Researcher: The site on this YCII-related domain-containing protein consists mostly of beta strands, with nonpolar side chains lying among charged ones. A binder has to cover greasy surface without leaving buried polar groups unpartnered.

The target sequence is: MLYASFARVRPDKVDKLQAWLAELMRRRAEVLESFRQEGTREEQAYLLPDGQGFVLVHITDADDSDQANAAYETSSLPIDIEHHAMLEECLAERLPLRPSYRCTAAGD

The starting minibinder, of 79 residues, is: NLDLEDMLNGTYELTLEVLLAMLEAALERGGMTPEERQIIEDAAAEVRQDIANGETDIPFSFQELAENFAIPIKAPESQ

Backbone model:
């Protein structure tokens, strides 16, 4: 089954992220080991323009996206650790939905 | 329908609506040849028609998805 994930790229990190995607292509054997842990058959990554910026899109072919993501999140493979660090540096954080207004009587 | 902004930081099954949102975002970019733009416009029209017909199957292979989104990026080593 195909799954898509989306994350906005920090404007000043686009080139660095592109270089990392190229590095993943070069380190194919390590990527395939990560896929084995995830149950992933194939993955493609794109920088999709949106206004003046980019969205990183992953399209992944896997049986269970939640299982694949959980395996990636807990992986100790060097390539996955590097991938986590790269995404943390290059992707913009979107905060969870928060109340537009919150007030307590105890003080702010 | 679907807004790419609403899909950020999530993972979704690739549906026709998700695919259409991606194609429309690509069309906003510019910087593609007229031929490349026409391919994406035709794909978006096909997906819109499929949605209108109540279809659920993605009309593109994994290779065709790559070709539709292979938009040139300034770092040539990543392409």
């Amino acid at each position: 089954m195909l799954y898509a994930s989306f994350a906005r790229v920090r404007p000043d990190k686009v080139d660095k992220l592109q270089a990392w995607l190229a590095e993943l292509m070069r380190r194919r054997a390590e990527v395939l080991e990560s896929f084995r842990q995830e149950g992933t058959r194939e993955e493609q990554a794109y920088l999709l323009p949106d206004g003046q910026g980019f969205v990183l899109v992953h399209i992944t072919d896997a049986d269970d996206s939640d299982q694949a993501n959980a395996a990636y999140e807990t992986s100790s493979l060097p390539i996955d650790i590097e991938h986590h660090a790269m995404l943390e540096e290059c992707l913009a954080e979107r905060l969870p939905l928060r109340p537009s207004y919150r007030c307590t009587a105890a003080g702010d | 329908n679907l807004d790419l902004e609403d899909m950020l930081n999530g993972t979704y099954e690739l549906t026709l609506e998700v695919l259409l949102a991606m194609l429309e975002a690509a069309l906003e970019r510019g910087g593609m040849t007229p031929e490349e733009r026409q391919i994406i416009e035709d794909a978006a029209a096909e997906v819109r028609q499929d949605i209108a017909n109540g279809e659920t199957d993605i009309p593109f292979s994994f290779q065709e998805l790559a070709e539709n989104f292979a938009i040139p990026i300034k770092a040539p080593e990543s392409q």

Modeller: All the structures and binding outcomes here are computed, not measured. Each variant is compared with the parent sequence, meaning the best design up to that point.

Researcher: What does F62I do, in the binder's fourth helix?

Modeller: Its predicted effect is negative. Phe62 rests against the target's Leu2, Glu42, Gln44 and Ile59, with a backbone hydrogen bond to Gln44. With isoleucine, the binder has no reliable placement. A shorter, beta-branched side chain may fit this patch poorly.

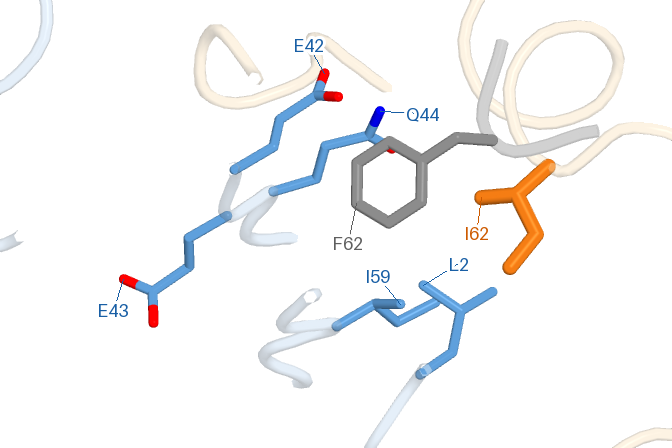
F62I overlaid on the parent pose, with the old side chain gray, the new one orange, and target Leu2, Glu42, Gln44 and Ile59 blue. Here and below, any dashes link polar atoms that lie close in one sampled model; the description keeps to bonds found in a majority of the models.

Researcher: And L14W+R29K+L65F?

Modeller: Together they have a negative predicted effect. In the parent, loop residue Leu14 contacts target Leu2 and pairs with its backbone, Arg29 in the second helix meets target Pro49, and Leu65 in the fourth grazes target Leu2 and Tyr46. The variant's position is uncertain. The larger rings may crowd the interface, but no single substitution can be blamed.

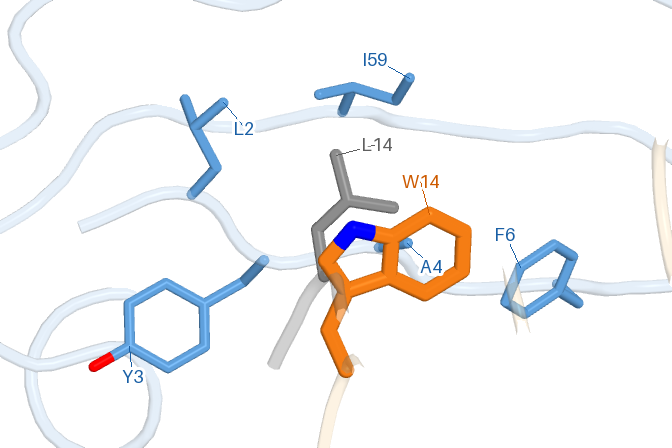
L14W superimposed on the parent pose, near target Leu2, Tyr3, Ala4, Phe6 and Ile59.

Researcher: How does D6N+M22Q+K74I fare?

Modeller: The effect is predicted to be negative, with no dependable binding geometry. Binder Asp6 only brushes target Arg94 and Lys74 has no lasting contact, whereas Met22, in the second helix, lies against target Phe6, Val57 and Ile59. Putting a polar amide on that nonpolar patch is a plausible cause, though it is not isolated.

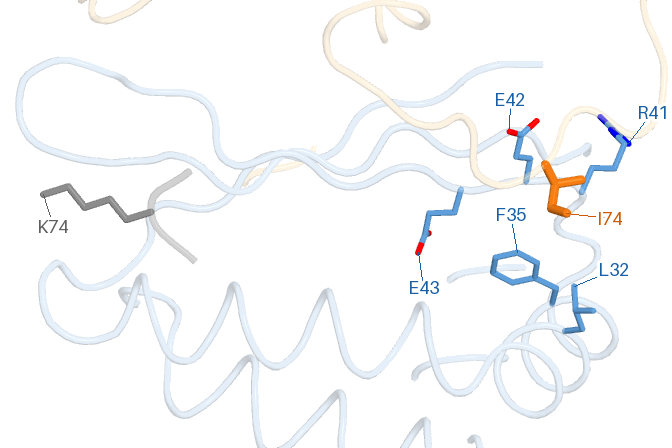
K74I laid onto the parent pose, with target Leu32, Phe35, Arg41, Glu42 and Glu43.

Researcher: What about E5G, in the first helix?

Modeller: It is about neutral in the prediction, so the parent stays. Glu5 forms a salt bridge with target Arg8 and a backbone hydrogen bond to Arg94, but also sits near the target's negatively charged Asp50. Glycine only skims Asp50, and the pose shifts. Losing attraction and repulsion together may roughly cancel.

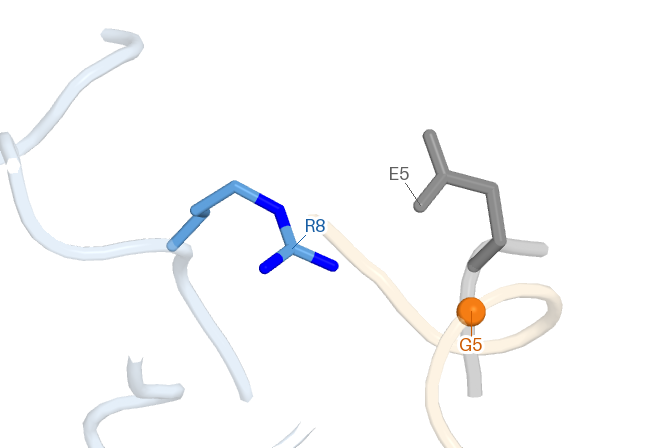
E5G beside target Arg8.

Researcher: What happens with D6P+G10L+L14F?

Modeller: The predicted effect is negative, and the docking becomes uncertain. Gly10, in the binder's strand, and Leu14 make backbone hydrogen bonds to target Phe6 and Leu2 respectively. Larger residues could disturb that pairing, while proline in place of the peripheral Asp6 could distort the first helix.

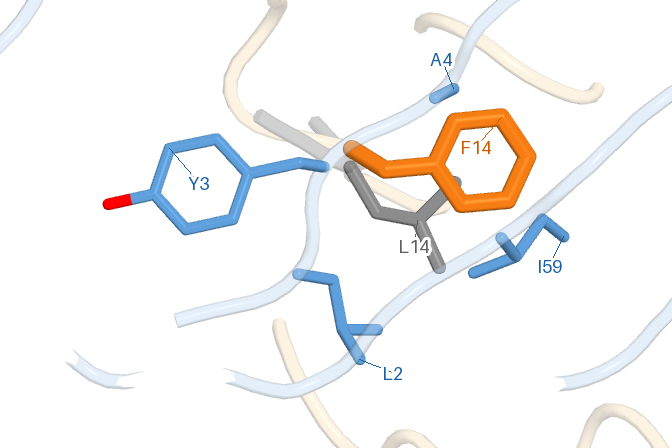
L14F with target Leu2, Tyr3, Ala4 and Ile59.

Researcher: And F69R, in the fourth helix?

Modeller: Here the prediction is negative. Phe69 lies against target Tyr46 and Leu48, and the arginine variant cannot be placed with confidence. Those aromatic and aliphatic neighbours probably offer a charged group too little to repay its loss of water.

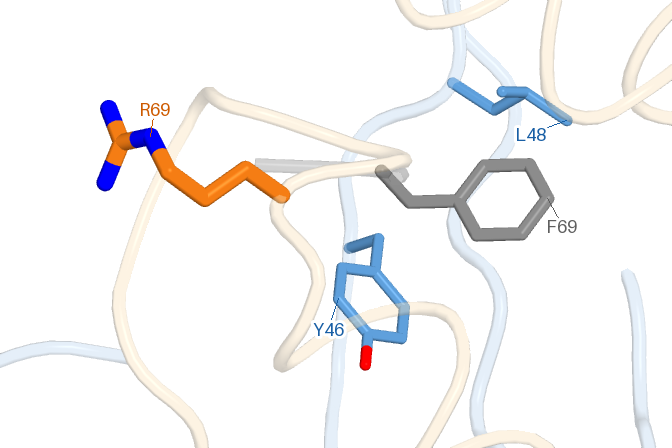
F69R overlaid on the parent pose beside target Tyr46 and Leu48.

Researcher: What comes of swapping the neighbouring acids, E5D+D6E?

Modeller: There is essentially no predicted change, and the swap is not kept. Asp5 retains both the salt bridge to target Arg8 and the proximity to Asp50, though not the hydrogen bond to Arg94. Binder position 6 loses its faint contact with Arg94. Acid length seems to matter little in this pose.

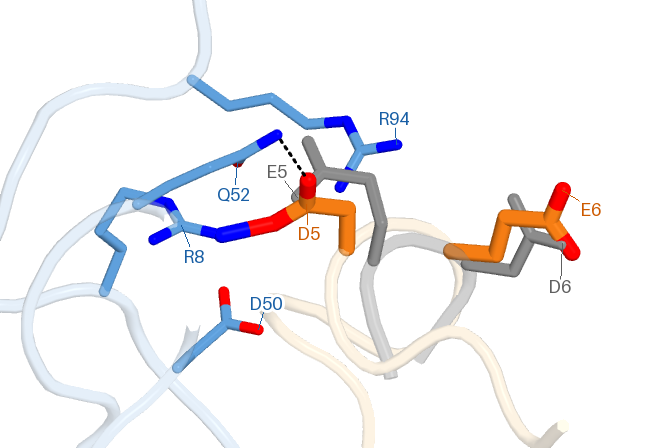
E5D+D6E with target Arg8, Asp50, Gln52 and Arg94.

Researcher: What does G10Y do?

Modeller: A negative effect is predicted. Gly10 pairs with the backbone of target Phe6, and no trustworthy arrangement emerges with tyrosine. Since tyrosine has the same backbone groups, the contacts alone do not explain this. The strand may need glycine's small size or conformational freedom.

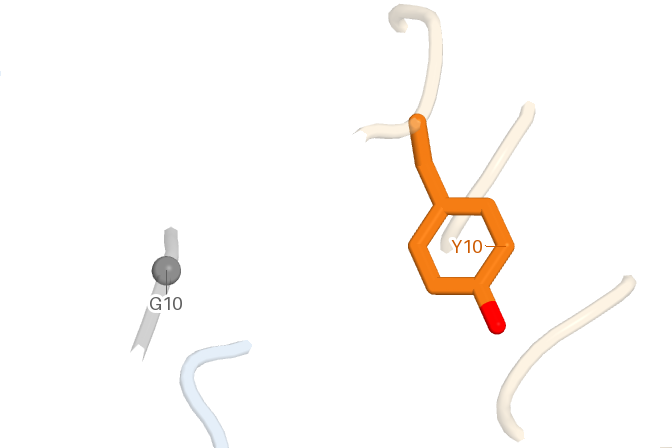
G10Y on the parent pose, with no target residue close enough to draw.

Researcher: How about E5D+L8N+M22E?

Modeller: That combination has a negative predicted effect and leaves the binding mode unresolved. Asp5 keeps its salt bridge in the earlier swap, so suspicion falls on the others. Leu8, in the first helix, contacts target Phe6, Ala7, Val55 and Arg94, and Met22 also covers Phe6. Making both polar probably costs hydrophobic burial.

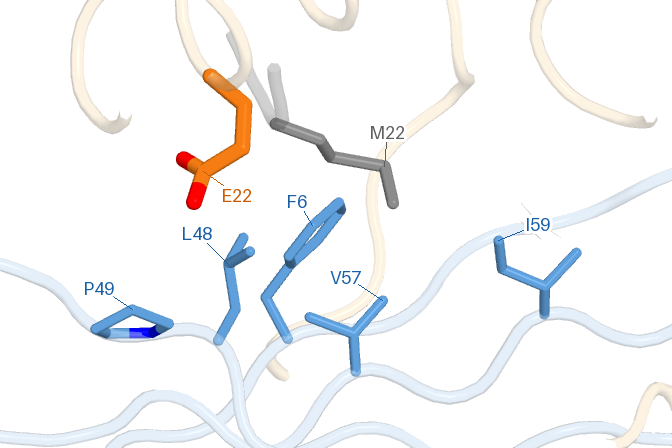
M22E superimposed on the parent pose, among target Phe6, Leu48, Pro49, Val57 and Ile59.

Researcher: And L14F by itself?

Modeller: Alone, its predicted effect is negative. Leucine's packing and backbone bond with target Leu2 give way to an uncertain pose. Along with the earlier variants carrying tryptophan or phenylalanine here, this suggests that an aromatic ring fits badly at the end of the binder's strand.

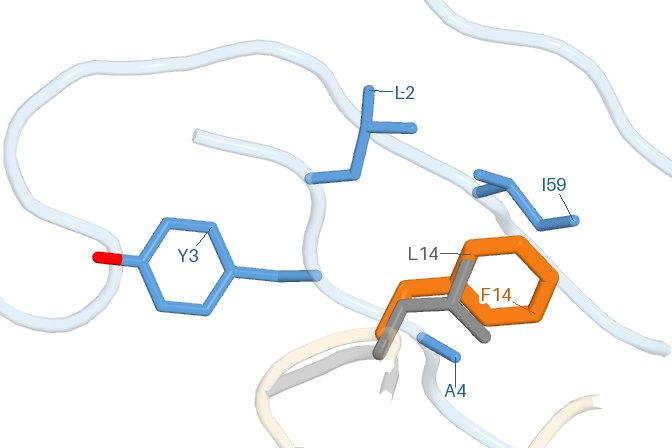
L14F near target Leu2, Tyr3, Ala4 and Ile59.

Researcher: What is the outcome for E13A+R29K?

Modeller: It is predicted to be negative. Glu13, in the strand, leans on target Met1, and Arg29 on target Pro49, while the variant has no well-defined placement. Alanine removes most of a side chain and lysine keeps the charge but changes its shape, so either could be responsible.

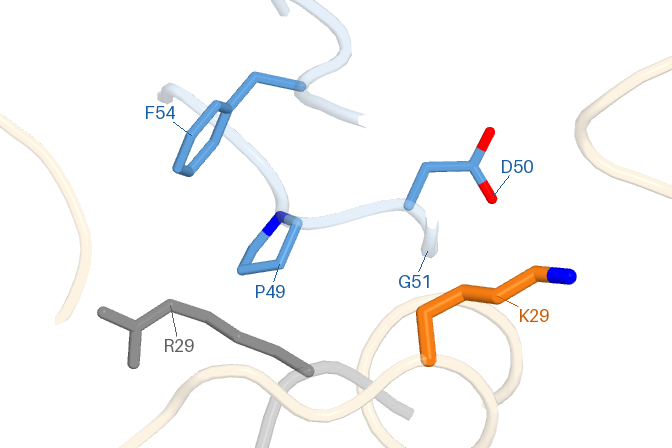
R29K with target Pro49, Asp50, Gly51 and Phe54.

Researcher: What about L8Y?

Modeller: Tyrosine there has a negative predicted effect. Leu8 nestles among target Phe6, Ala7, Val55 and Arg94, and its replacement leaves no reliable pose. A larger, rigid ring with a hydroxyl may be hard to accommodate in that space.

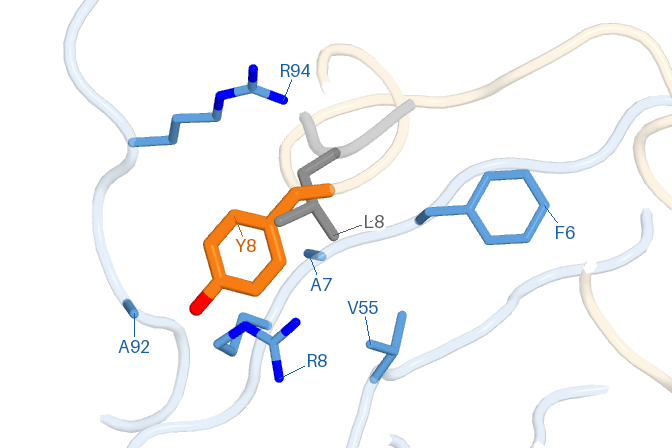
L8Y overlaid on the parent pose, with target Phe6, Ala7, Arg8, Val55 and Arg94.

Researcher: And F62M?

Modeller: The predicted effect is strongly positive, and this becomes the parent sequence. Met62 keeps phenylalanine's contacts with target Leu2, Glu42, Gln44 and Ile59, including the backbone hydrogen bond. The pose shifts, bringing binder Leu4 against target Leu48, Leu8 against Arg8, and Glu28 against Pro49. A flexible, unbranched side chain may let the binder settle in a way that neither phenylalanine nor isoleucine allows.

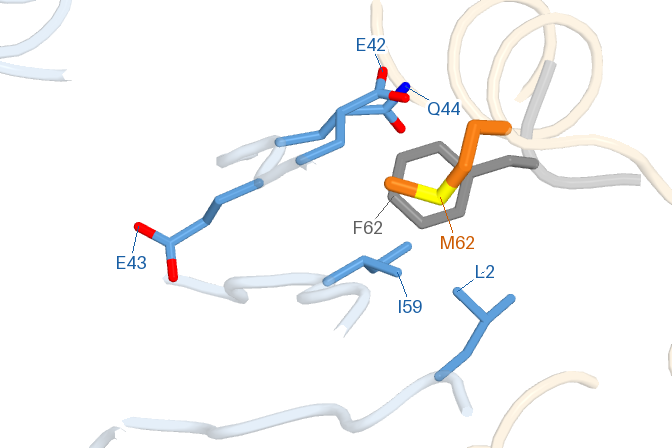
F62M among target Leu2, Glu42, Glu43, Gln44 and Ile59.

Researcher: On that parent, what does Q49R+P72I+E77S do?

Modeller: It has a positive predicted effect, and all three are carried forward. Position 49 lies in the third helix and the others in the fourth, and none holds a steady target contact before or after. The binder moves, however. Its Leu14 gains target Ala4, Ile58 gains Leu2 and Met62 gains Thr60, while its Leu4 leaves target Phe6, Leu48 and Val55. Removing proline might regularise the fourth helix, but the contributions cannot be separated.

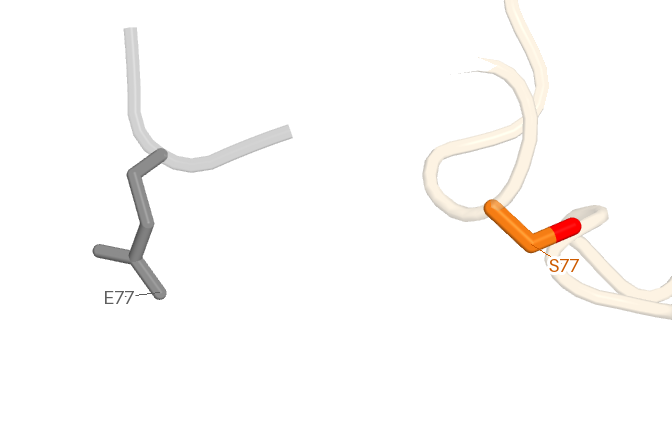
E77S with the old binder laid onto the new pose, and no target residue near enough to draw.

Researcher: How does D6E+P76A compare?

Modeller: The prediction is positive, so both join the parent sequence. Asp6 has no steady contact in this pose, while Glu6 just reaches target Leu97, and binder Met7 gains contact with target Phe6. Position 76 makes no lasting contact either way. Both new residues favour helices more than the old ones, which may explain more than these modest contact changes do.

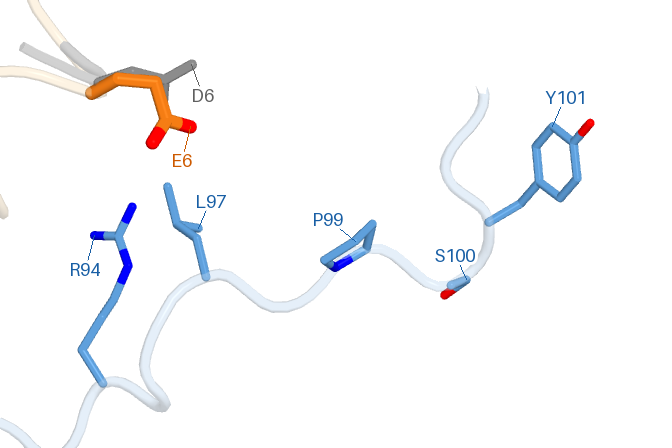
D6E with target Arg94, Leu97, Pro99, Ser100 and Tyr101.

Researcher: What about A70E, in the fourth helix?

Modeller: Its predicted effect is roughly neutral, and alanine stays. Ala70 touches target Leu48, and glutamate keeps that contact and adds Pro49. Any extra packing may be offset by placing a charge beside nonpolar residues.

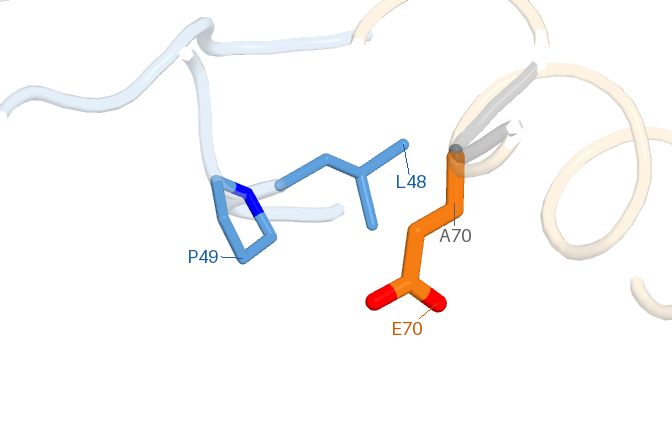
A70E next to target Leu48 and Pro49.

Researcher: And T11I+A66F+I73F?

Modeller: A strongly negative effect is predicted. In the strand, Thr11 sits against target Ser5, whereas isoleucine only grazes Ala4, Ser5 and Asn69. In the fourth helix, Phe66 extends alanine's contact with target Tyr46 to Gln44, Ala45, Val57 and Ile59. Phe73 keeps isoleucine's contacts with target Phe6 and Val55 but loses Leu48 and Asp50.

Elsewhere, binder Leu8 gains target Val55, while Met22 gains packing and Asn9 a backbone hydrogen bond with target Phe6. Binder Leu14 loses target Tyr3, and Phe69 loses Ala4. The added bulk may disturb the fit despite the new contacts, though no substitution is isolated.

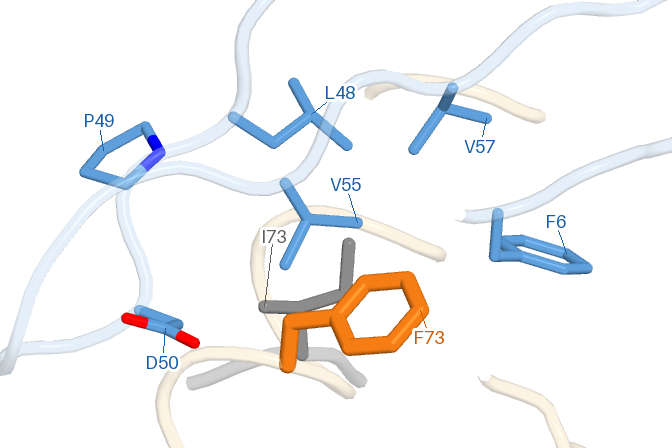
I73F among target Phe6, Leu48, Pro49, Asp50, Val55 and Val57.

Researcher: What does L8D+E13V give?

Modeller: The predicted effect is negative. Leu8 rests against target Arg8, but aspartate holds no steady contact despite its complementary charge. Val13 keeps glutamate's contact with target Met1 and loses Tyr3. The pose shifts, and binder Met7 comes off target Phe6. Either replacement may offer too little reach or packing surface.

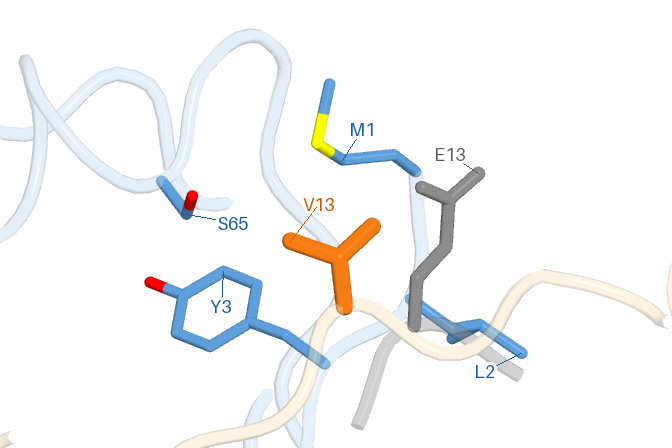
E13V with target Met1, Leu2, Tyr3 and Ser65.

Researcher: Which design is best overall?

Modeller: It is D6E+Q49R+F62M+P72I+P76A+E77S. Relative to the start, the predicted effect is strongly positive, and the interface is modelled with confidence.

Its sequence is: NLDLEEMLNGTYELTLEVLLAMLEAALERGGMTPEERQIIEDAAAEVRRDIANGETDIPFSMQELAENFAIIIKAASSQ

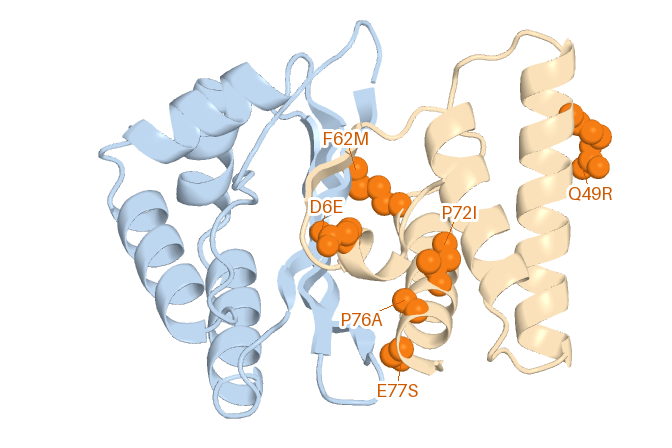
The whole final complex, with the target pale blue, the binder pale orange, and side chains that differ from the start as orange spheres.

Researcher: So what does this target want from a binder?

Modeller: The predictions favour a paired strand alongside a helix with a nonpolar face. Binder Gly10, Tyr12 and Leu14 make backbone hydrogen bonds to target Phe6, Ala4 and Leu2 respectively. Glycine is preferred at position 10 and leucine at 14, with Thr11 and Glu13 adding packing. Nearby, binder Met7 covers target Phe6 and Leu8 meets Arg8. The salt bridge from binder Glu5 appears dispensable, at least in the starting design.

On the fourth helix, the clearest preference is for flexible methionine at 62, against target Glu42, Gln44 and Ile59 through Asp61. Binder Leu65, Phe69 and Ile73 supply hydrophobic side chains to the surface around target Phe6, Val55 and Ile59, while the small Ala66 and Ala70 sit against target Tyr46 and Leu48. Variants that replace this helix's prolines are also favoured, although other substitutions accompany them.

The predictions argue against aromatic rings at binder positions 8, 10 and 14, isoleucine at 62 and arginine at 69, all judged on the starting design. Less certainly, because the substitutions come in groups, they disfavour small polar residues at 8 and extra aromatic bulk at 66 and 73.